Interviewer: A tyrosine on a helix stands out at this site, on the MGMT family protein from Hyphomicrobiales, because two residues of the starting binder rest against it. The binder is a nanobody, a single antibody domain that meets its target mostly through three loops, CDR1, CDR2 and CDR3. Both chains are numbered sequentially from their first residue.

Target sequence: MASEQTERMVRLLAYVARNKATITYGEFAGIVGGMIARGAGQKLTKELAPHCREQGLPPLWALVVNAGTGQSSDPEVTPADLAHCYSFKWKAPQD

Starting nanobody: QVKLQESGGGLVQPGGSLRLSCASSVPDFSLYNMGWYRQAPGKQRELVAGITSGGSTNYADSVKGRFTISRDDAKNTVFLQMNSLTTEDTAVYYCNALRFTLRGILDYWGQGTQVTVSS

In silico complex, binder last:
Amino acid sequence: MASEQTERMVRLLAYVARNKATITYGEFAGIVGGMIARGAGQKLTKELAPHCREQGLPPLWALVVNAGTGQSSDPEVTPADLAHCYSFKWKAPQD
Amino acid sequence: QVKLQESGGGLVQPGGSLRLSCASSVPDFSLYNMGWYRQAPGKQRELVAGITSGGSTNYADSVKGRFTISRDDAKNTVFLQMNSLTTEDTAVYYCNALRFTLRGILDYWGQGTQVTVSS
């Protein structure tokens, strides 16, 4: 049973994926709401990752990066995870 | 005022190459995800290549291995190297700058540069 916050995370990150982009932890936390940037990693690991596995979605948490490095803070994230998000068959974006 | 200005388009023979440039006046350029899109007459605009603020690249399947996106953050510029061009690559190519902020999504577009591949 997905929370409204989890649904917001998926919608935002699917949009980021369709644009072959990344988003910083700070901006992610602010847009989704109900968390601070330092807590976003836990939300990604605890809430988003199980939901993605359950729904057959790619590893959307890989798209969230540190503003200073441009890289995920999660050491398990690989370039293949980004490629999976970007190659997934998303709906066409609306203008 | 934010401007994205594409250059480098033109007429080229099949099998040829072109290099597109996009000069940007966005503030904090290094924080933007940059992209190249294209639109052929009567078709929808499609993403060709993207490069994230951290330098990770991604490509449409139709251009993989032939096109290379790169960025120079010191010059606020993004590039698209296009090799082994075919007539199917004929389109207007647009530069895009994308950043997600608390106040909204910043999504800027250039005016486009025409690429025509014809013998």

What does the baseline look like before any edit?

Designer: The tyrosine is the target's Tyr15. The binder's Phe100 and Ile105, both in CDR3, pack against it, and Phe100 also reaches the target's Val16 and Ile23. Nearby, CDR3 Leu98 lies on Asn19 and Leu102 on Gly30. CDR1 Asn33 and CDR2 Thr52 cover the loop at Ala21 and Thr22, while CDR2 Asn58 and framework Leu47 sit on Lys20. Framework Tyr37 hydrogen-bonds to Asn19. Structures and outcomes alike are computed, not measured: each effect comes from comparing how a structure prediction model rates the interfaces. Whether any of these designs really binds is unknown.

Interviewer: The first step is one edit in CDR3, Leu98 to Ile. Would you keep the variant or drop it?

Designer: Leu98 packs on the target's Asn19. Drop it; predicted binding suffers, and the baseline stays. The model finds no placement of the variant it can trust, so there are no new contacts to read. Ile is as large and as greasy as Leu, so the likely difference is the shape of the side chain.

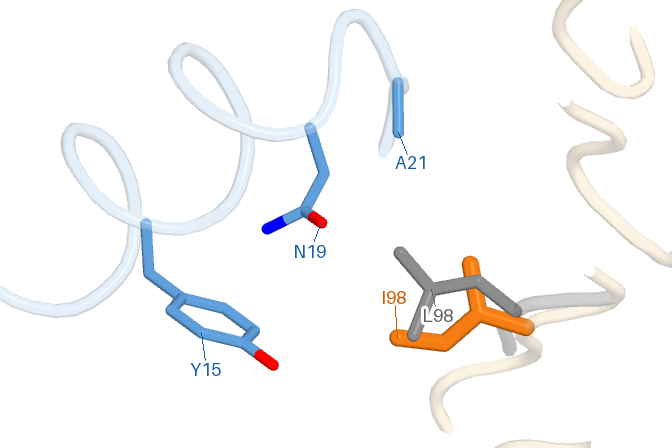
Leu98 to Ile, with the old side chain in gray, the new one in orange and the target's Tyr15, Asn19 and Ala21 in blue; the variant is laid onto the earlier design's pose. Each close-up shows one of several predicted models, with close polar atoms joined by dashes; the description keeps to bonds found in a majority of the models.

Interviewer: The next step pairs Gly54 to Ala in CDR2 with Phe100 to Tyr in CDR3. How does the pair change affinity for the target?

Designer: Gly54 only brushes the target's Thr69, Gly70 and Gln71, whereas Phe100 packs on Tyr15, Val16 and Ile23. The pair probably lowers affinity, by prediction, so the baseline is unchanged. Its docking is too uncertain to give contacts. Tyr brings a polar hydroxyl to a mostly greasy patch, which may hurt, but the step can't separate that from the edit at 54.

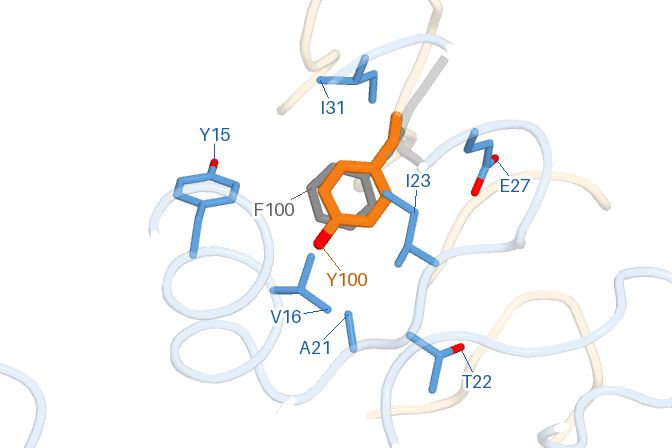
Phe100 to Tyr, with the target's Tyr15, Val16, Ala21, Thr22, Ile23, Glu27 and Ile31.

Interviewer: Same two positions, now Gly54 to Glu and Phe100 to Met. Does this variant lose or gain affinity relative to the baseline?

Designer: The old contacts are the same: a light touch from Gly54, a broad one from Phe100. The variant is predicted to lose affinity, and the baseline holds. Again the model commits to no reliable arrangement. Met is greasy but lacks the aromatic ring, and Glu adds bulk and negative charge; either could contribute, and neither can be singled out.

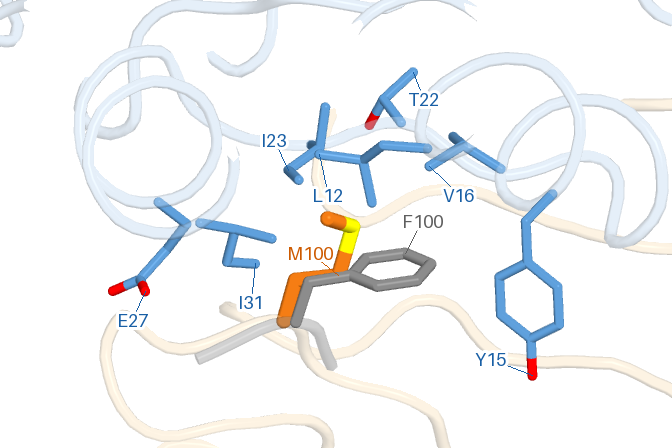
Phe100 to Met, with the target's Leu12, Tyr15, Val16, Thr22, Ile23, Glu27 and Ile31; the variant is laid onto the earlier design's pose.

Interviewer: Now Asn33 to Val in CDR1 goes with Thr101 to Val in CDR3. Describe the change in predicted affinity.

Designer: The Asn33 side chain hydrogen-bonds to the backbone of the target's Thr22 and packs on Ala21. Thr101 grazes Glu27 and Ile31. Predicted affinity falls, and the pair isn't carried forward. No dependable contacts come out for either Val. Since Val can't hydrogen-bond through its side chain, losing the link to Thr22 is a plausible cause, though Thr101 changes too.

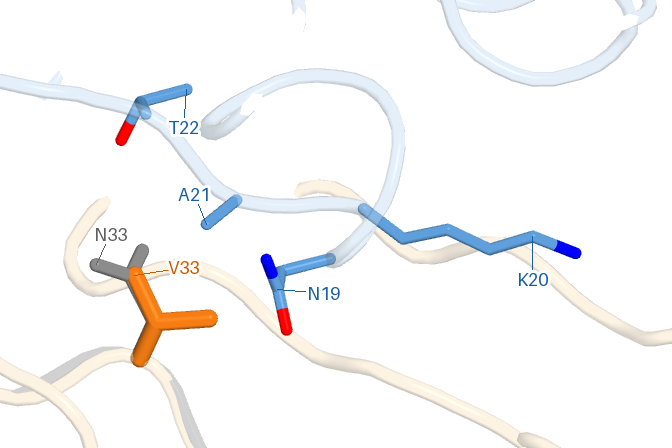
Asn33 to Val, with the target's Asn19, Lys20, Ala21 and Thr22; the variant is laid onto the earlier design's pose.

Interviewer: Back to the earlier pair of positions, with Gly54 to Ser and Phe100 to Asn. Does this leave binding unchanged?

Designer: Gly54 still has its faint contact with Thr69, Gly70 and Gln71, and Phe100 its packing on Tyr15, Val16 and Ile23. No, predicted binding goes down, and the baseline remains. The variant's position on the target is left unresolved. Asn is smaller and polar, so it probably covers the greasy patch poorly; what Ser adds to the loss is unknown.

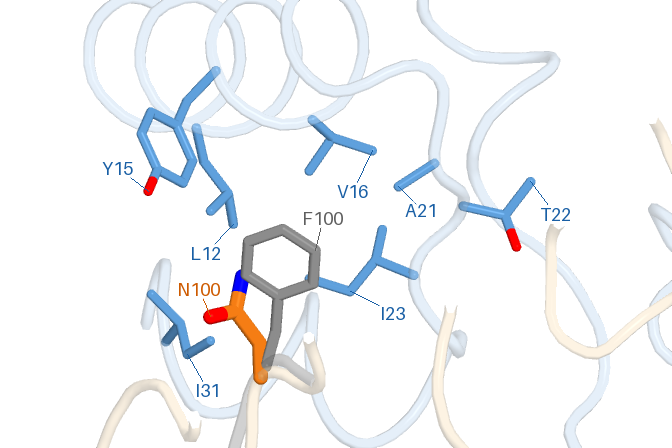
Phe100 to Asn, with the target's Leu12, Tyr15, Val16, Ala21, Thr22, Ile23 and Ile31; the variant is laid onto the earlier design's pose.

Interviewer: A single CDR2 edit follows, Thr52 to Ile. Tighter, looser, or same binding?

Designer: Thr52 packs on the target's Ala21 and Thr22. Looser, by prediction, so Thr52 stays in the baseline. There is no firm pose from which to read what Ile touches. Ile is larger and has no hydroxyl, and either difference might matter where Thr fits closely.

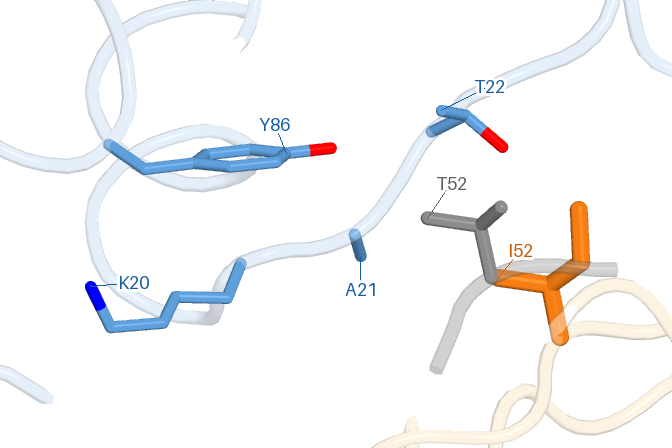
Thr52 to Ile, with the target's Lys20, Ala21, Thr22 and Tyr86.

Interviewer: The next step returns to CDR3 with Leu98 to Val. Would you keep the variant or drop it?

Designer: Leu98 is the residue resting on the target's Asn19. Drop it; predicted binding suffers, and the baseline keeps Leu. The model can't place this variant with confidence either. Val is smaller, but Ile also fails here at full size, so shape seems to count as well as bulk.

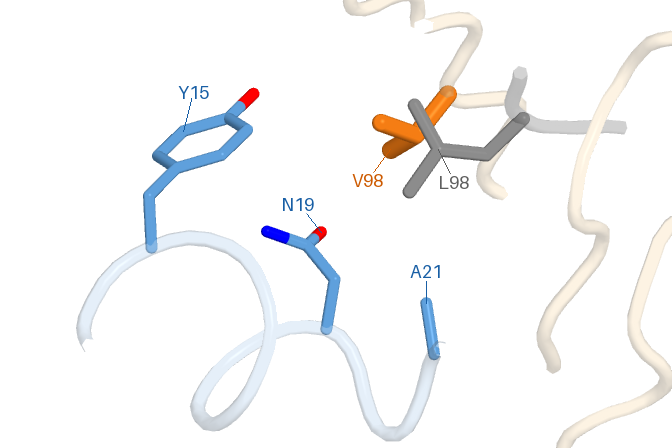
Leu98 to Val, with the target's Tyr15, Asn19 and Ala21.

Interviewer: Gly54 to Arg now comes as an edit on its own. How does it change affinity for the target?

Designer: Gly54 has no side chain and merely skims Thr69, Gly70 and Gln71. The edit probably lowers affinity, by prediction, and the baseline is kept. No contacts for Arg can be relied on. This time position 54 alone is responsible, and a long, charged side chain may simply be too much where glycine sits close to the target.

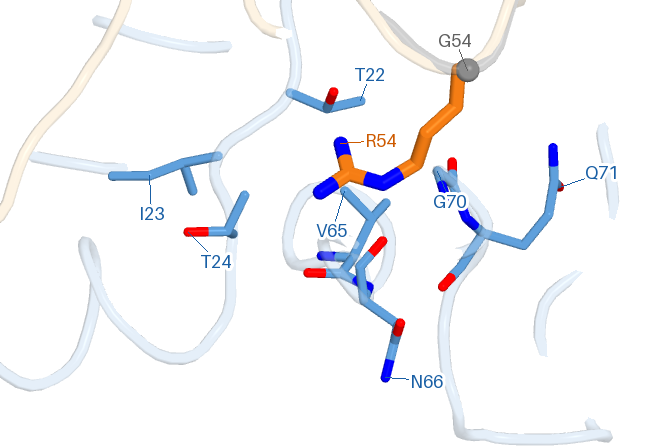
Gly54 to Arg, with the target's Thr22, Ile23, Thr24, Val65, Asn66, Gly70 and Gln71; the variant is laid onto the earlier design's pose.

Interviewer: Phe100 to Asp is also a lone edit. Does the variant lose or gain affinity relative to the baseline?

Designer: Phe100 packs on Tyr15, Val16 and Ile23. The variant is predicted to lose affinity, leaving the baseline as it was. The model offers no convincing pose. With nothing else changed, the likely reason is direct: a small, negatively charged side chain is a poor replacement for a greasy ring on this patch.

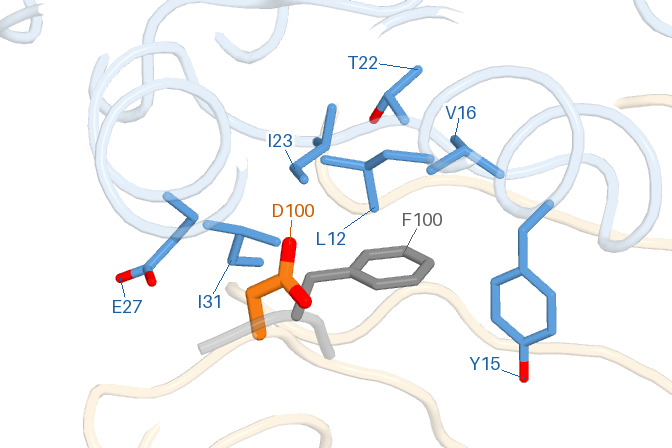
Phe100 to Asp, with the target's Leu12, Tyr15, Val16, Thr22, Ile23, Glu27 and Ile31; the variant is laid onto the earlier design's pose.

Interviewer: Next, Thr52 to Glu joins Phe100 to Trp. Describe the change in predicted affinity.

Designer: Thr52 packs on Ala21 and Thr22, Phe100 on Tyr15, Val16 and Ile23. Predicted affinity falls, and neither edit enters the baseline. How the variant would sit is unclear. Trp keeps the aromatic character but is larger than Phe, while Glu puts a charge where Thr has none; the step doesn't show which one does the harm.

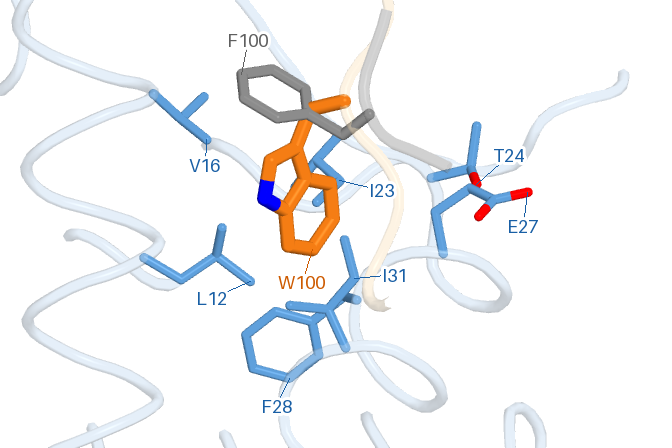
Phe100 to Trp, with the target's Leu12, Val16, Ile23, Thr24, Glu27, Phe28 and Ile31; the variant is laid onto the earlier design's pose.

Interviewer: Both residues on Tyr15 change in the next step, Phe100 to Ile and Ile105 to Met. Does that leave binding unchanged?

Designer: Phe100 covers Tyr15, Val16 and Ile23, and Ile105 adds its own packing on Tyr15. No, predicted binding goes down, and the baseline stands. No settled contacts emerge for the new pair. Both replacements are greasy, so greasiness alone seems not to be enough; the missing aromatic ring is one possible reason, with the change at 105 another.

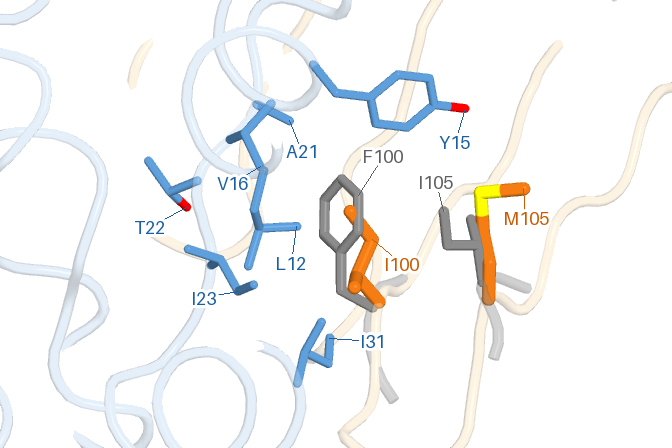
Phe100 to Ile and Ile105 to Met, with the target's Leu12, Tyr15, Val16, Ala21, Thr22, Ile23 and Ile31; the variant is laid onto the earlier design's pose.

Interviewer: CDR2 gets two edits now, Ser56 to Asn and Asn58 to Tyr. Give a verdict: tighter, looser, or same binding?

Designer: Ser56 hardly meets the target's Leu82, and Asn58 packs on Lys20. Much tighter, by prediction, and this pair becomes the new baseline. Asn56 now packs on Leu82, and Tyr58 covers both Lys20 and Tyr86. The larger side chains probably help by reaching more of the target, though the two edits can't be credited separately.

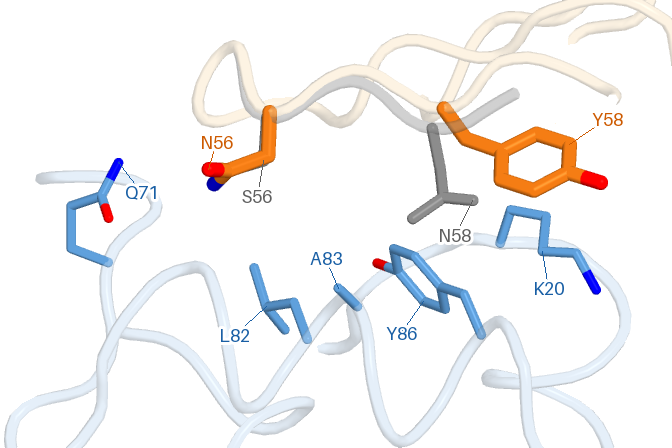
Asn58 to Tyr and Ser56 to Asn, with the target's Lys20, Gln71, Leu82, Ala83 and Tyr86.

Interviewer: On that baseline, CDR1 takes Asn33 to Leu. Would you keep the variant or drop it?

Designer: Asn33 packs on Ala21 and its side chain hydrogen-bonds to the Thr22 backbone. Drop it; predicted binding suffers badly, and the baseline keeps Asn. The model no longer has a believable docked structure. Leu is about the size of Asn but can't hydrogen-bond through its side chain, so the lost polar link is the likely reason.

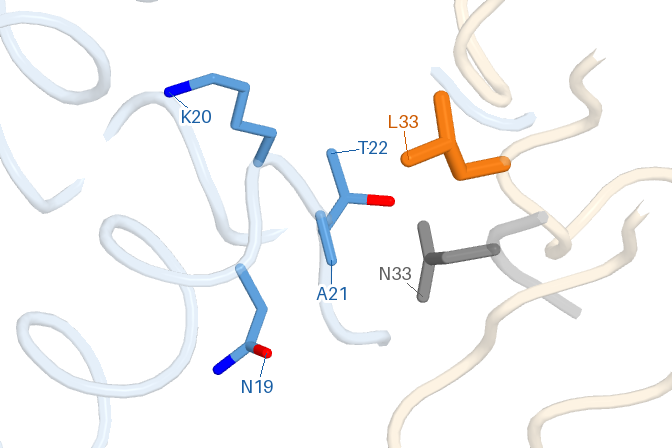
Asn33 to Leu, with the target's Asn19, Lys20, Ala21 and Thr22.

Interviewer: Leu31 to Ile in CDR1 comes with Gly54 to Met in CDR2. How does the pair change affinity for the target?

Designer: Leu31 lightly meets Ala67, and the backbone of Gly54 now hydrogen-bonds to Gln71. The pair probably lowers affinity a great deal, by prediction, so the baseline is retained. Met54 packs on Ala67 and Gly70, but the bond to Gln71 is gone and Ile31 has no lasting contact. Asn33 also loses its bond to the Thr22 backbone, and Asn56 its packing on Leu82. The bulk of Met may displace neighboring contacts, but Ile31 could share the blame.

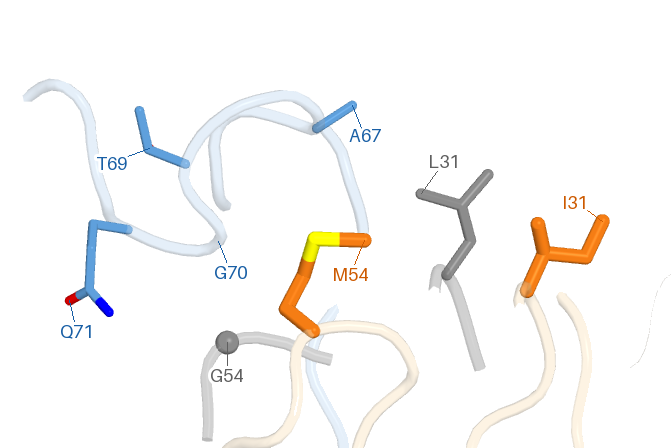
Gly54 to Met and Leu31 to Ile, with the target's Ala67, Thr69, Gly70 and Gln71.

Interviewer: Asp28 to Thr, also in CDR1, is next. Does the variant lose or gain affinity relative to the baseline?

Designer: Asp28 makes no steady contact with the target. The variant is predicted to gain affinity, and Thr28 joins the baseline. Thr28 doesn't touch the target either. The gains are elsewhere: Leu31 now packs on Ala67, and Asn33 picks up a hydrogen bond to Thr22. The edit removes a negative charge, but the contacts don't show how that would lead to these changes.

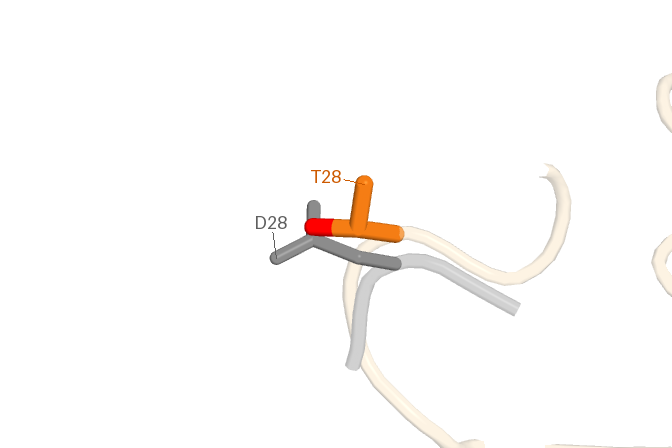
Asp28 to Thr, with no target residue close enough to be drawn.

Interviewer: CDR3 then takes Leu98 to Ser and Leu102 to Arg together. Describe the change in predicted affinity.

Designer: Leu98 packs on Asn19, Leu102 on Gly30. Predicted affinity falls sharply, and the baseline keeps both leucines. Arg102 still packs on Gly30 and its side chain hydrogen-bonds to the backbone there, yet Ser98 has no steady contact and Asn33 loses a hydrogen bond to Thr22. Small, polar Ser probably can't replace the packing of Leu98, though the share due to Arg is unknown.

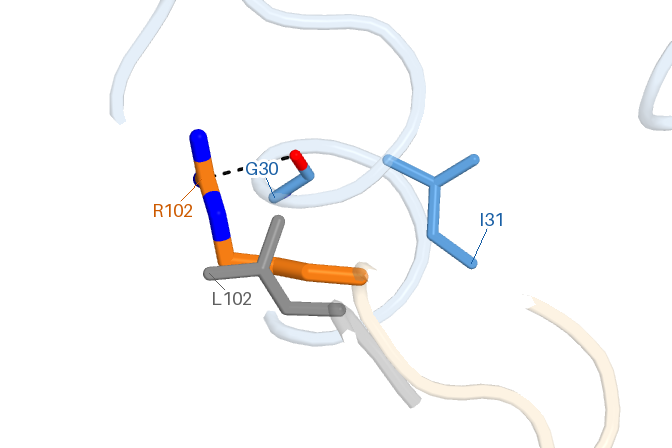
Leu102 to Arg, with the target's Gly30 and Ile31.

Interviewer: Leu102 changes again, this time to Phe, along with Ile105 to Asn. Does that leave binding unchanged?

Designer: Leu102 packs on Gly30, and Ile105 on Tyr15. No, predicted binding goes up, and both edits enter the baseline. Phe102 packs on Gly30 and Ile31, and its backbone hydrogen-bonds to Glu27. Asn105 keeps only a trace of contact with Tyr15, and a hydrogen bond from Asn33 to Thr22 drops out. The larger, greasy Phe probably outweighs those losses, but the edits weren't tried apart.

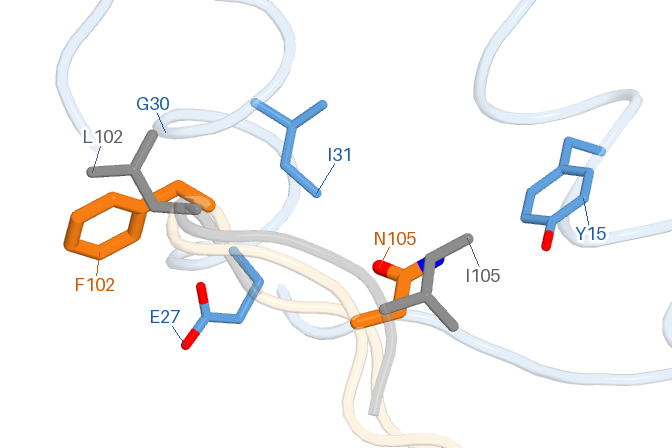
Leu102 to Phe and Ile105 to Asn, with the target's Tyr15, Glu27, Gly30 and Ile31.

Interviewer: Two aromatic swaps in CDR3 follow, Phe100 to Trp and Phe102 to Tyr. Tighter, looser, or same binding?

Designer: Phe100 now packs on Tyr15, Val16, Ala21, Thr22 and Ile23, and Phe102 has its contacts with Glu27, Gly30 and Ile31. Much looser, by prediction, so both phenylalanines stay in the baseline. The variant has no pose worth trusting. Both new side chains are aromatic too, so the added size of Trp or the hydroxyl of Tyr may be what the site resists; the step can't say which.

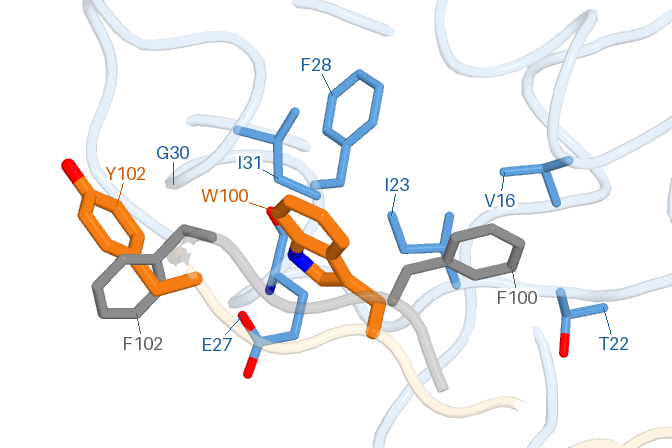
Phe100 to Trp and Phe102 to Tyr, with the target's Val16, Thr22, Ile23, Glu27, Phe28, Gly30 and Ile31; the variant is laid onto the earlier design's pose.

Interviewer: Which design stands as the overall best?

Designer: The baseline with Thr28, Asn56, Tyr58, Phe102 and Asn105. It is predicted to bind far better than the start, and its modelled interface is a confident one.

Final nanobody: QVKLQESGGGLVQPGGSLRLSCASSVPTFSLYNMGWYRQAPGKQRELVAGITSGGNTYYADSVKGRFTISRDDAKNTVFLQMNSLTTEDTAVYYCNALRFTFRGNLDYWGQGTQVTVSS

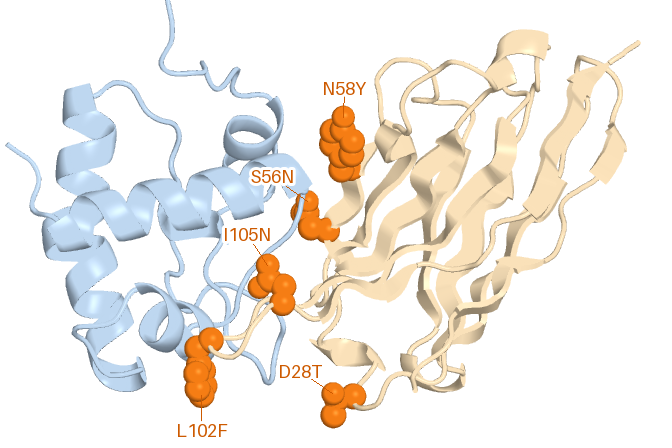
The whole final complex, with the target in pale blue, the binder in pale orange and the side chains that differ from the start as orange spheres.

Interviewer: So what does this target want from a binder?

Designer: The predictions favor a Phe at 100, over Tyr15, Val16 and Ile23. Every replacement tried there fares worse, but only Asp is tested alone. Position 98 wants Leu on Asn19: Ile and Val each lose by themselves. Position 33 wants Asn, whose side chain bonds to the Thr22 backbone; Leu alone costs a great deal. Position 52 favors Thr over Ile against Ala21 and Thr22.

At 54, keep glycine near Gln71. Arg alone is unfavorable, and the other side chains tried there lose too, always with a second edit. Larger side chains look useful at 56 and 58, where Asn and Tyr reach Leu82, Lys20 and Tyr86, and at 102, where Phe covers Gly30 and Ile31. Those gains come from paired edits, so the credit is shared. Position 105 seems able to give up its packing on Tyr15, at least alongside Phe102. Thr28 helps without touching the target, for reasons the contacts leave open.

What to avoid, then, is charge or lost greasy surface at 100, greasy side chains in place of Asn33, and bulk at 54.